Side-chain replacements in a minibinder against the p-hydroxybenzoate hydroxylase transcriptional activator

The target is the IclR-ED domain of the p-hydroxybenzoate hydroxylase transcriptional activator from Acinetobacter baylyi.

Target sequence: LPKVAQSFLNLLCAQTSLTFSIVVLDEHEVVPVARSYLPQQDNLRVSPYGMHLGNRLPAHATSTGKVLLSVLDREVQIEWIEKYGLKRLTPYTITDEHTFLETLDAVRQSDYCLSTEEHELGLIAIAVPVLNAQGLTIAALNCMSQTNRVQPQYLIDQVLPLLRNTANELRNLV

Starting binder: MTRKQRRRRQMRRRRVAQLKFIMFLFGGSDLLEGDPDAINLDHAKAFAERLRAAGVKIAEMMLKFLDQVEADDAAEAADQ

All structures and binding effects here come from calculation, not experiment.

1. The first variant is F21->I + F26->Y. Binder F21 sits among target I22, I138, A139 and V174, and F26 rests on target P2. Predicted affinity is slightly lower, so the start remains the working design. I21 keeps only target I138, while Y26 trades P2 for a hydrogen bond to the target's V33 backbone. Isoleucine probably underfills the hydrophobic patch that the ring spans.

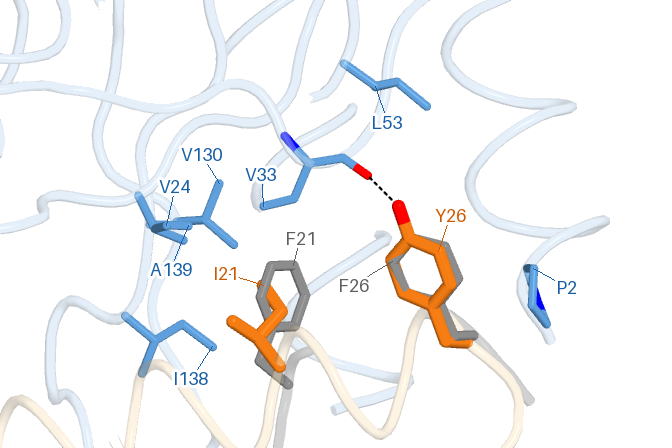
F21->I + F26->Y near target P2, V33, I138 and A139, with old side chains gray, new ones orange and target residues blue. Throughout, dashed lines are the polar contacts of just the one model drawn; only those that persist from model to model count as bonds in the text.

2. In A17->I + F65->V, the binder's alanine grazes target N132, L136 and I138, and its phenylalanine lies against target D26. The calculation strongly disfavors the pair. I17 meets target L136 and I138, but V65 loses contact, and binder Q18, I22 and M61 lose packing. Valine may be too short, or isoleucine may wedge the first helix outward.

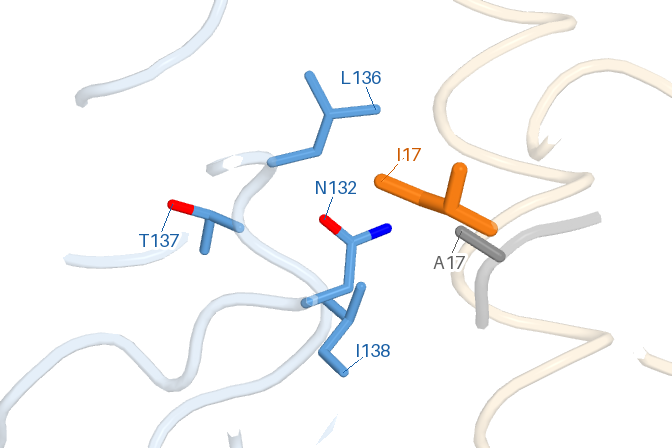
A17->I beside target N132, L136, T137 and I138.

3. R14->Y + G27->V replaces an arginine lying on target L72 and L136 and a loop glycine skimming target L1 and P2. The variant underperforms in silico. Y14 only brushes target L25, L68, L136 and T137, and V27 hardly reaches target L1. A rigid ring may settle here less easily than a flexible chain.

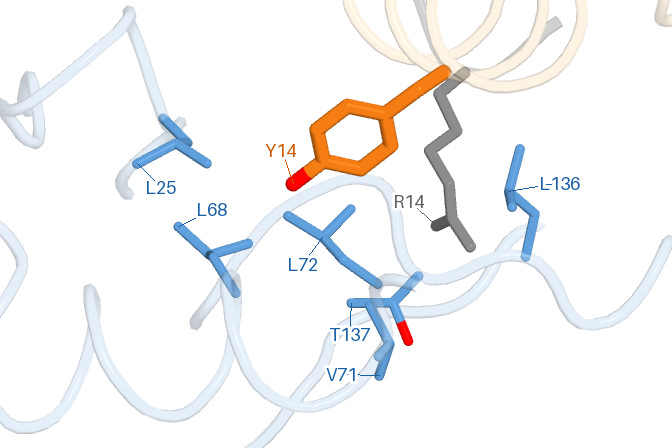
R14->Y among target L25, L68, L72 and L136.

4. Next is Q18->G + K57->L. Binder Q18 leans on target I138, while K57 is marginally in touch with target L53 and G54. Predicted affinity is much lower. G18 makes no lasting contact, and L57 stays as peripheral as the lysine. Glycine plausibly costs both packing and helix stability, though its effect is not isolated.

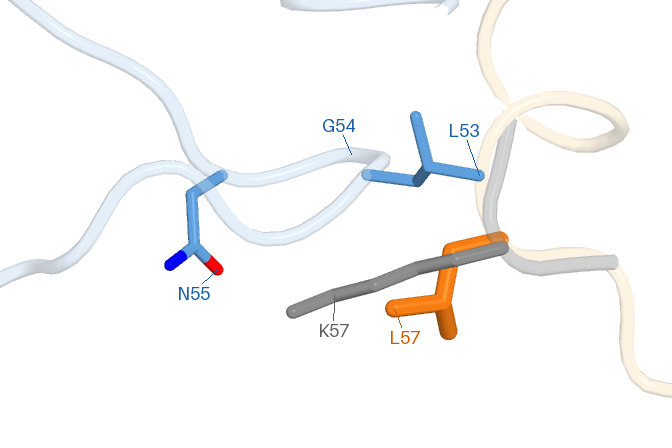
K57->L near target L53, G54 and N55.

5. G27->L + I58->L alters the glycine near target L1 and P2 and a third-helix isoleucine resting on target V33. Predicted affinity is essentially unchanged, and neither replacement is kept. L27 finds no stable partner, while L58 holds target V33 and adds L53. Binder L25 gains backbone hydrogen bonds to target K3 and V4, but binder F21 and F24 leave target V174, so gains and losses may cancel.

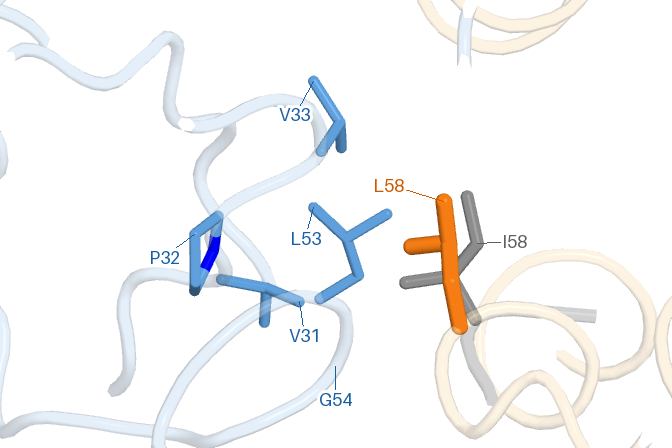
I58->L beside target V31, V33 and L53.

6. F24->V + K57->N replaces a ring lying against target L173 and V174 and the lysine near target L53 and G54. The pair is predicted to strengthen binding and enters the working design. Binder V24 retains only target V174, and N57 just brushes target N55. The contacts, which become sparser, do not explain the gain.

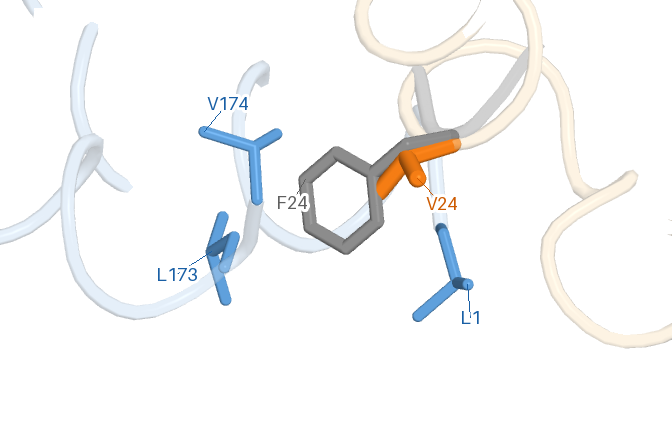
F24->V with target L1, L173 and V174.

7. In R3->N + G27->Y, the original arginine forms a salt bridge with target E75, and the glycine lies at the fringe of target L1 and P2. This variant is predicted to destabilize the complex relative to the new working design. N3 has no persistent partner, and Y27 only grazes target V4. Either the lost charge near an acidic helix or a bulky ring in the loop could be responsible.

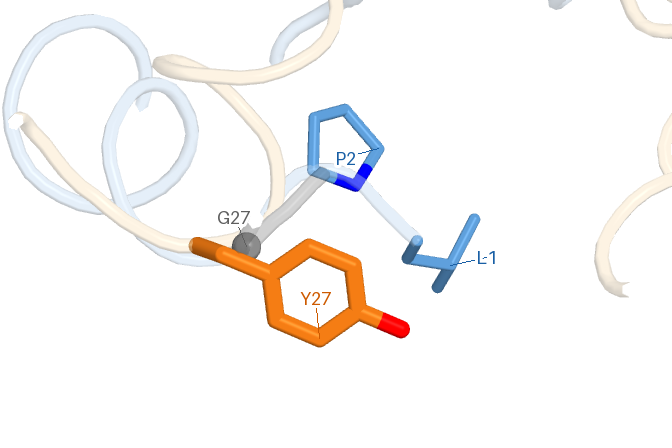
G27->Y near target L1 and P2.

8. G27->L + S29->V changes the same glycine and a loop serine with no regular target contact. The variant underperforms badly in silico. The new side chains scarcely reach target P2 and L1, while binder R14 loses its hydrogen bond to the target's T137 backbone and binder V24 leaves target V174. Since G27->L is tolerated in variant 5, I suspect that valine, or the combination, distorts the loop.

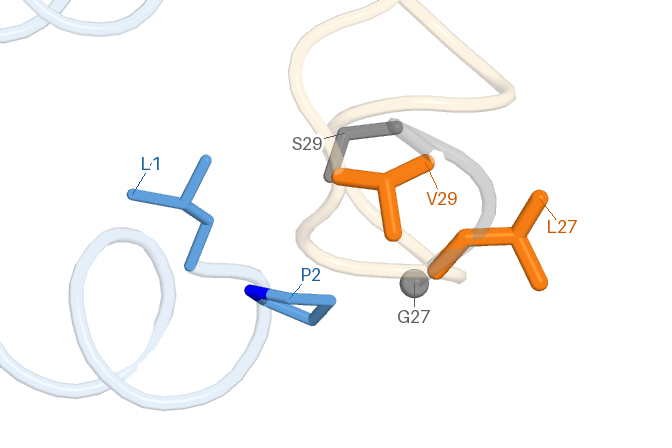
G27->L + S29->V beside target L1 and P2.

9. Q10->N + V24->M replaces a glutamine just touching target D73 and the valine on target V174. The calculation sees little difference, and the working design stands. N10 loses contact, while M24 switches to target L1, perhaps exchanging one hydrophobic partner for a comparable one.

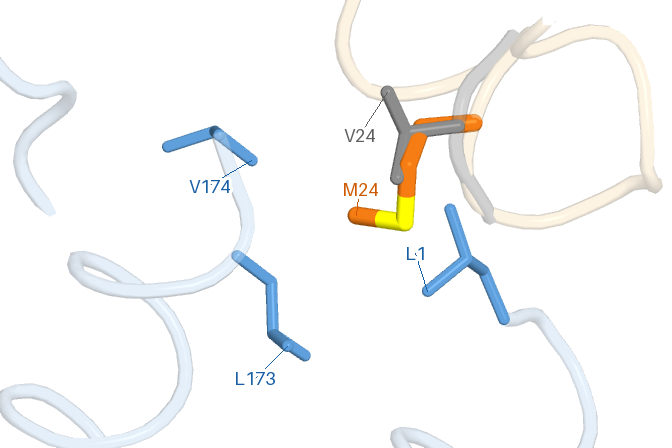
Binder V24->M near target L1, L173 and V174.

10. V24->I + Q68->R again changes the valine on target V174, along with a glutamine at the edge of target E27. Predicted affinity stays about level, so neither is adopted. I24 touches target L1 and V174, and R68 forms salt bridges with target D26 and E27. These may add little because binder K64 already pairs with the same acids.

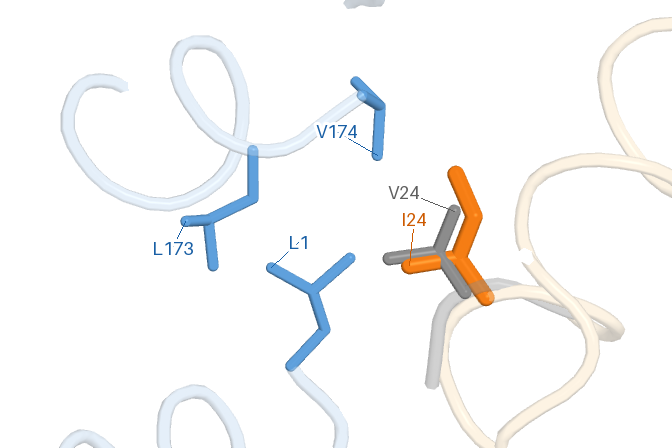
Binder V24->I beside target L1, L173 and V174.

11. In R7->F + V24->I, the arginine lies on target V76 and pairs with E79, and the valine contacts target V174. The variant outperforms the working design in silico and takes its place. F7 lies across target V76, E79, W80 and K83, I24 keeps target V174, and binder R3 shifts its salt bridging from target E75 to E79 and E82. The ring probably suits the tryptophan and the aliphatic parts of its neighbors. Variant 10 hints that V24->I matters less, without isolating it.

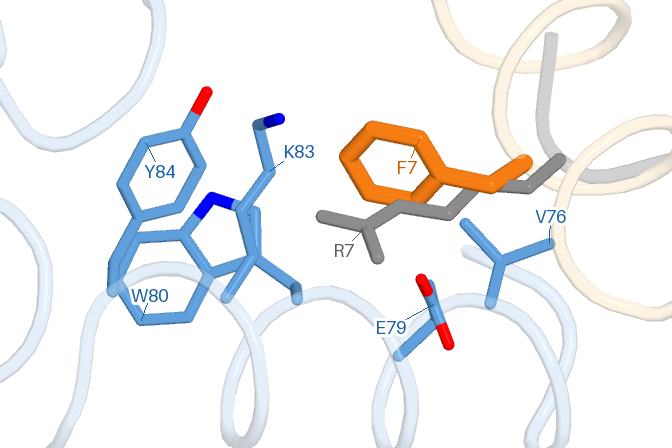
R7->F among target V76, E79, W80 and K83, with the old binder laid onto the new pose.

12. R6->F + Q18->M comes next. Binder R6 touches target V76 and forms a salt bridge with E75, while Q18 now contacts target V24 and hydrogen-bonds to the target's L25 backbone. The pair is predicted to weaken binding. F6 lies on target D73, E75 and V76, and M18 on target V24, L25 and I138. The added packing may not repay the lost polar bonds, particularly with a nonpolar ring beside carboxylates.

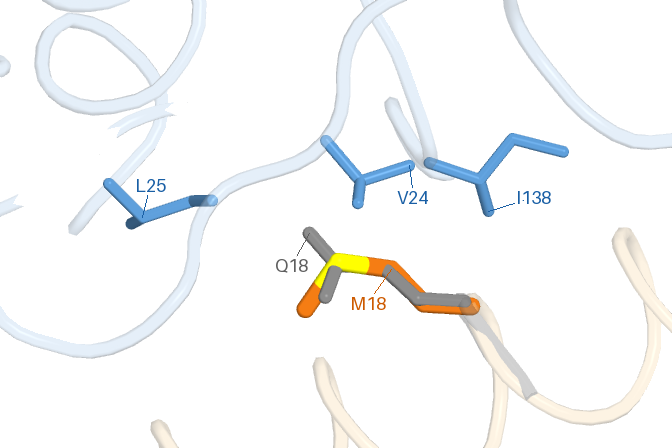
Q18->M with target V24, L25 and I138.

13. R14->M + Q18->I replaces that same glutamine and an arginine that touches target L72 and hydrogen-bonds to the T137 backbone. The calculation slightly favors the variant, and it becomes the working design. M14 settles on target L25 and I18 on target V24, with neither hydrogen bond retained. Aliphatic side chains may suit this nonpolar stretch of strand because they cost less to bury than polar groups.

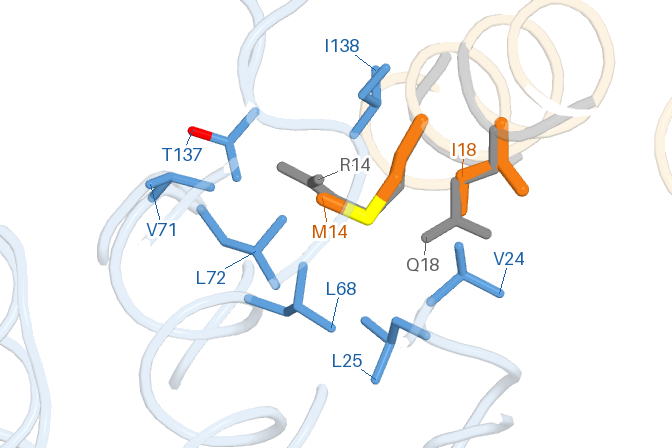
R14->M + Q18->I near target V24, L25, L72 and T137.

14. K45->R + F65->M changes a second-helix lysine with no consistent target contact and the ring on target D26. Predicted affinity hardly moves, and the working design is retained. R45 remains unengaged, while M65 still reaches D26. Unlike the valine of variant 2, methionine seems long enough to stand in for the ring.

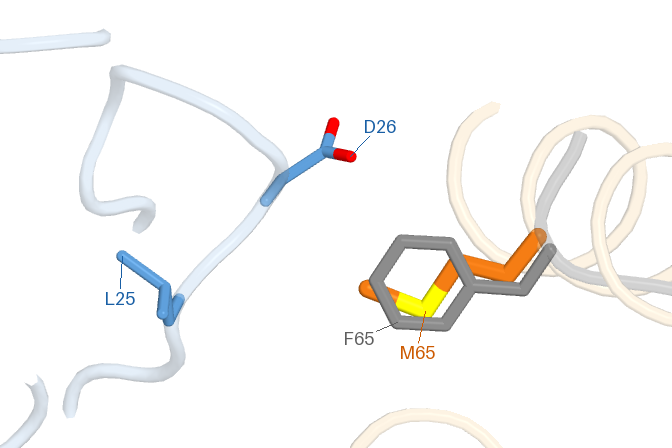
F65->M beside target L25 and D26.

15. In R3->K + K4->H, the original R3 forms salt bridges with target E79 and E82, and binder K4 with E79. The result is roughly neutral in silico, and the pair is not kept. K3 and H4 only skim E79, while binder R6 gains a salt bridge to target D73. That may compensate, or these exposed ion pairs may simply contribute little.

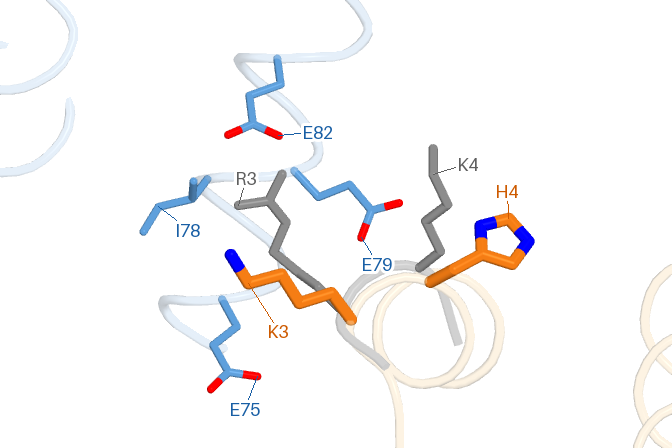
R3->K + K4->H near target E75, I78, E79 and E82.

The best design overall is variant 13, which carries R7->F + R14->M + Q18->I + F24->I + K57->N relative to the start. Its predicted affinity is much higher than the start's, and its interface is modelled with confidence.

Final binder: MTRKQRFRRQMRRMRVAILKFIMILFGGSDLLEGDPDAINLDHAKAFAERLRAAGVNIAEMMLKFLDQVEADDAAEAADQ

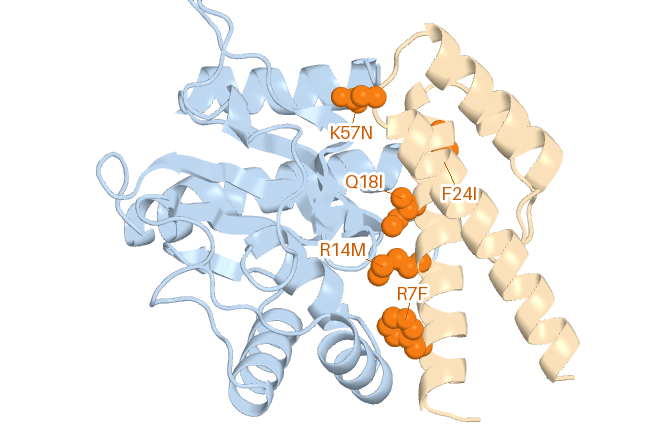
The final complex, with the target pale blue, the binder pale orange and side chains that differ from the start as orange spheres.

The predictions favor a largely hydrophobic face on the binder's first helix, although paired replacements leave individual contributions uncertain. That means an aromatic ring at 7 against target V76 and W80, another at 21 against target I22, I138, A139 and V174, and aliphatic side chains at 14 and 18 against target L25 and V24. Binder position 24 accepts valine, isoleucine or methionine. On the third helix, the favored design keeps nonpolar I58 and M61 against target V33 and V31, positive K64 beside target D26 and E27, and a side chain at 65 long enough to reach D26.

Basic residues at the binder's N-terminus complement the target's acidic helix, but particular salt bridges appear dispensable, and extra ones from position 68 bring no evident gain. The disfavored variants argue against glycine at 18, smaller branched residues at 21 or 65, and rings at 6 or 14. They also suggest caution with a neutral residue at 3, added bulk at 17 and large hydrophobic residues in the loop at 27 and 29.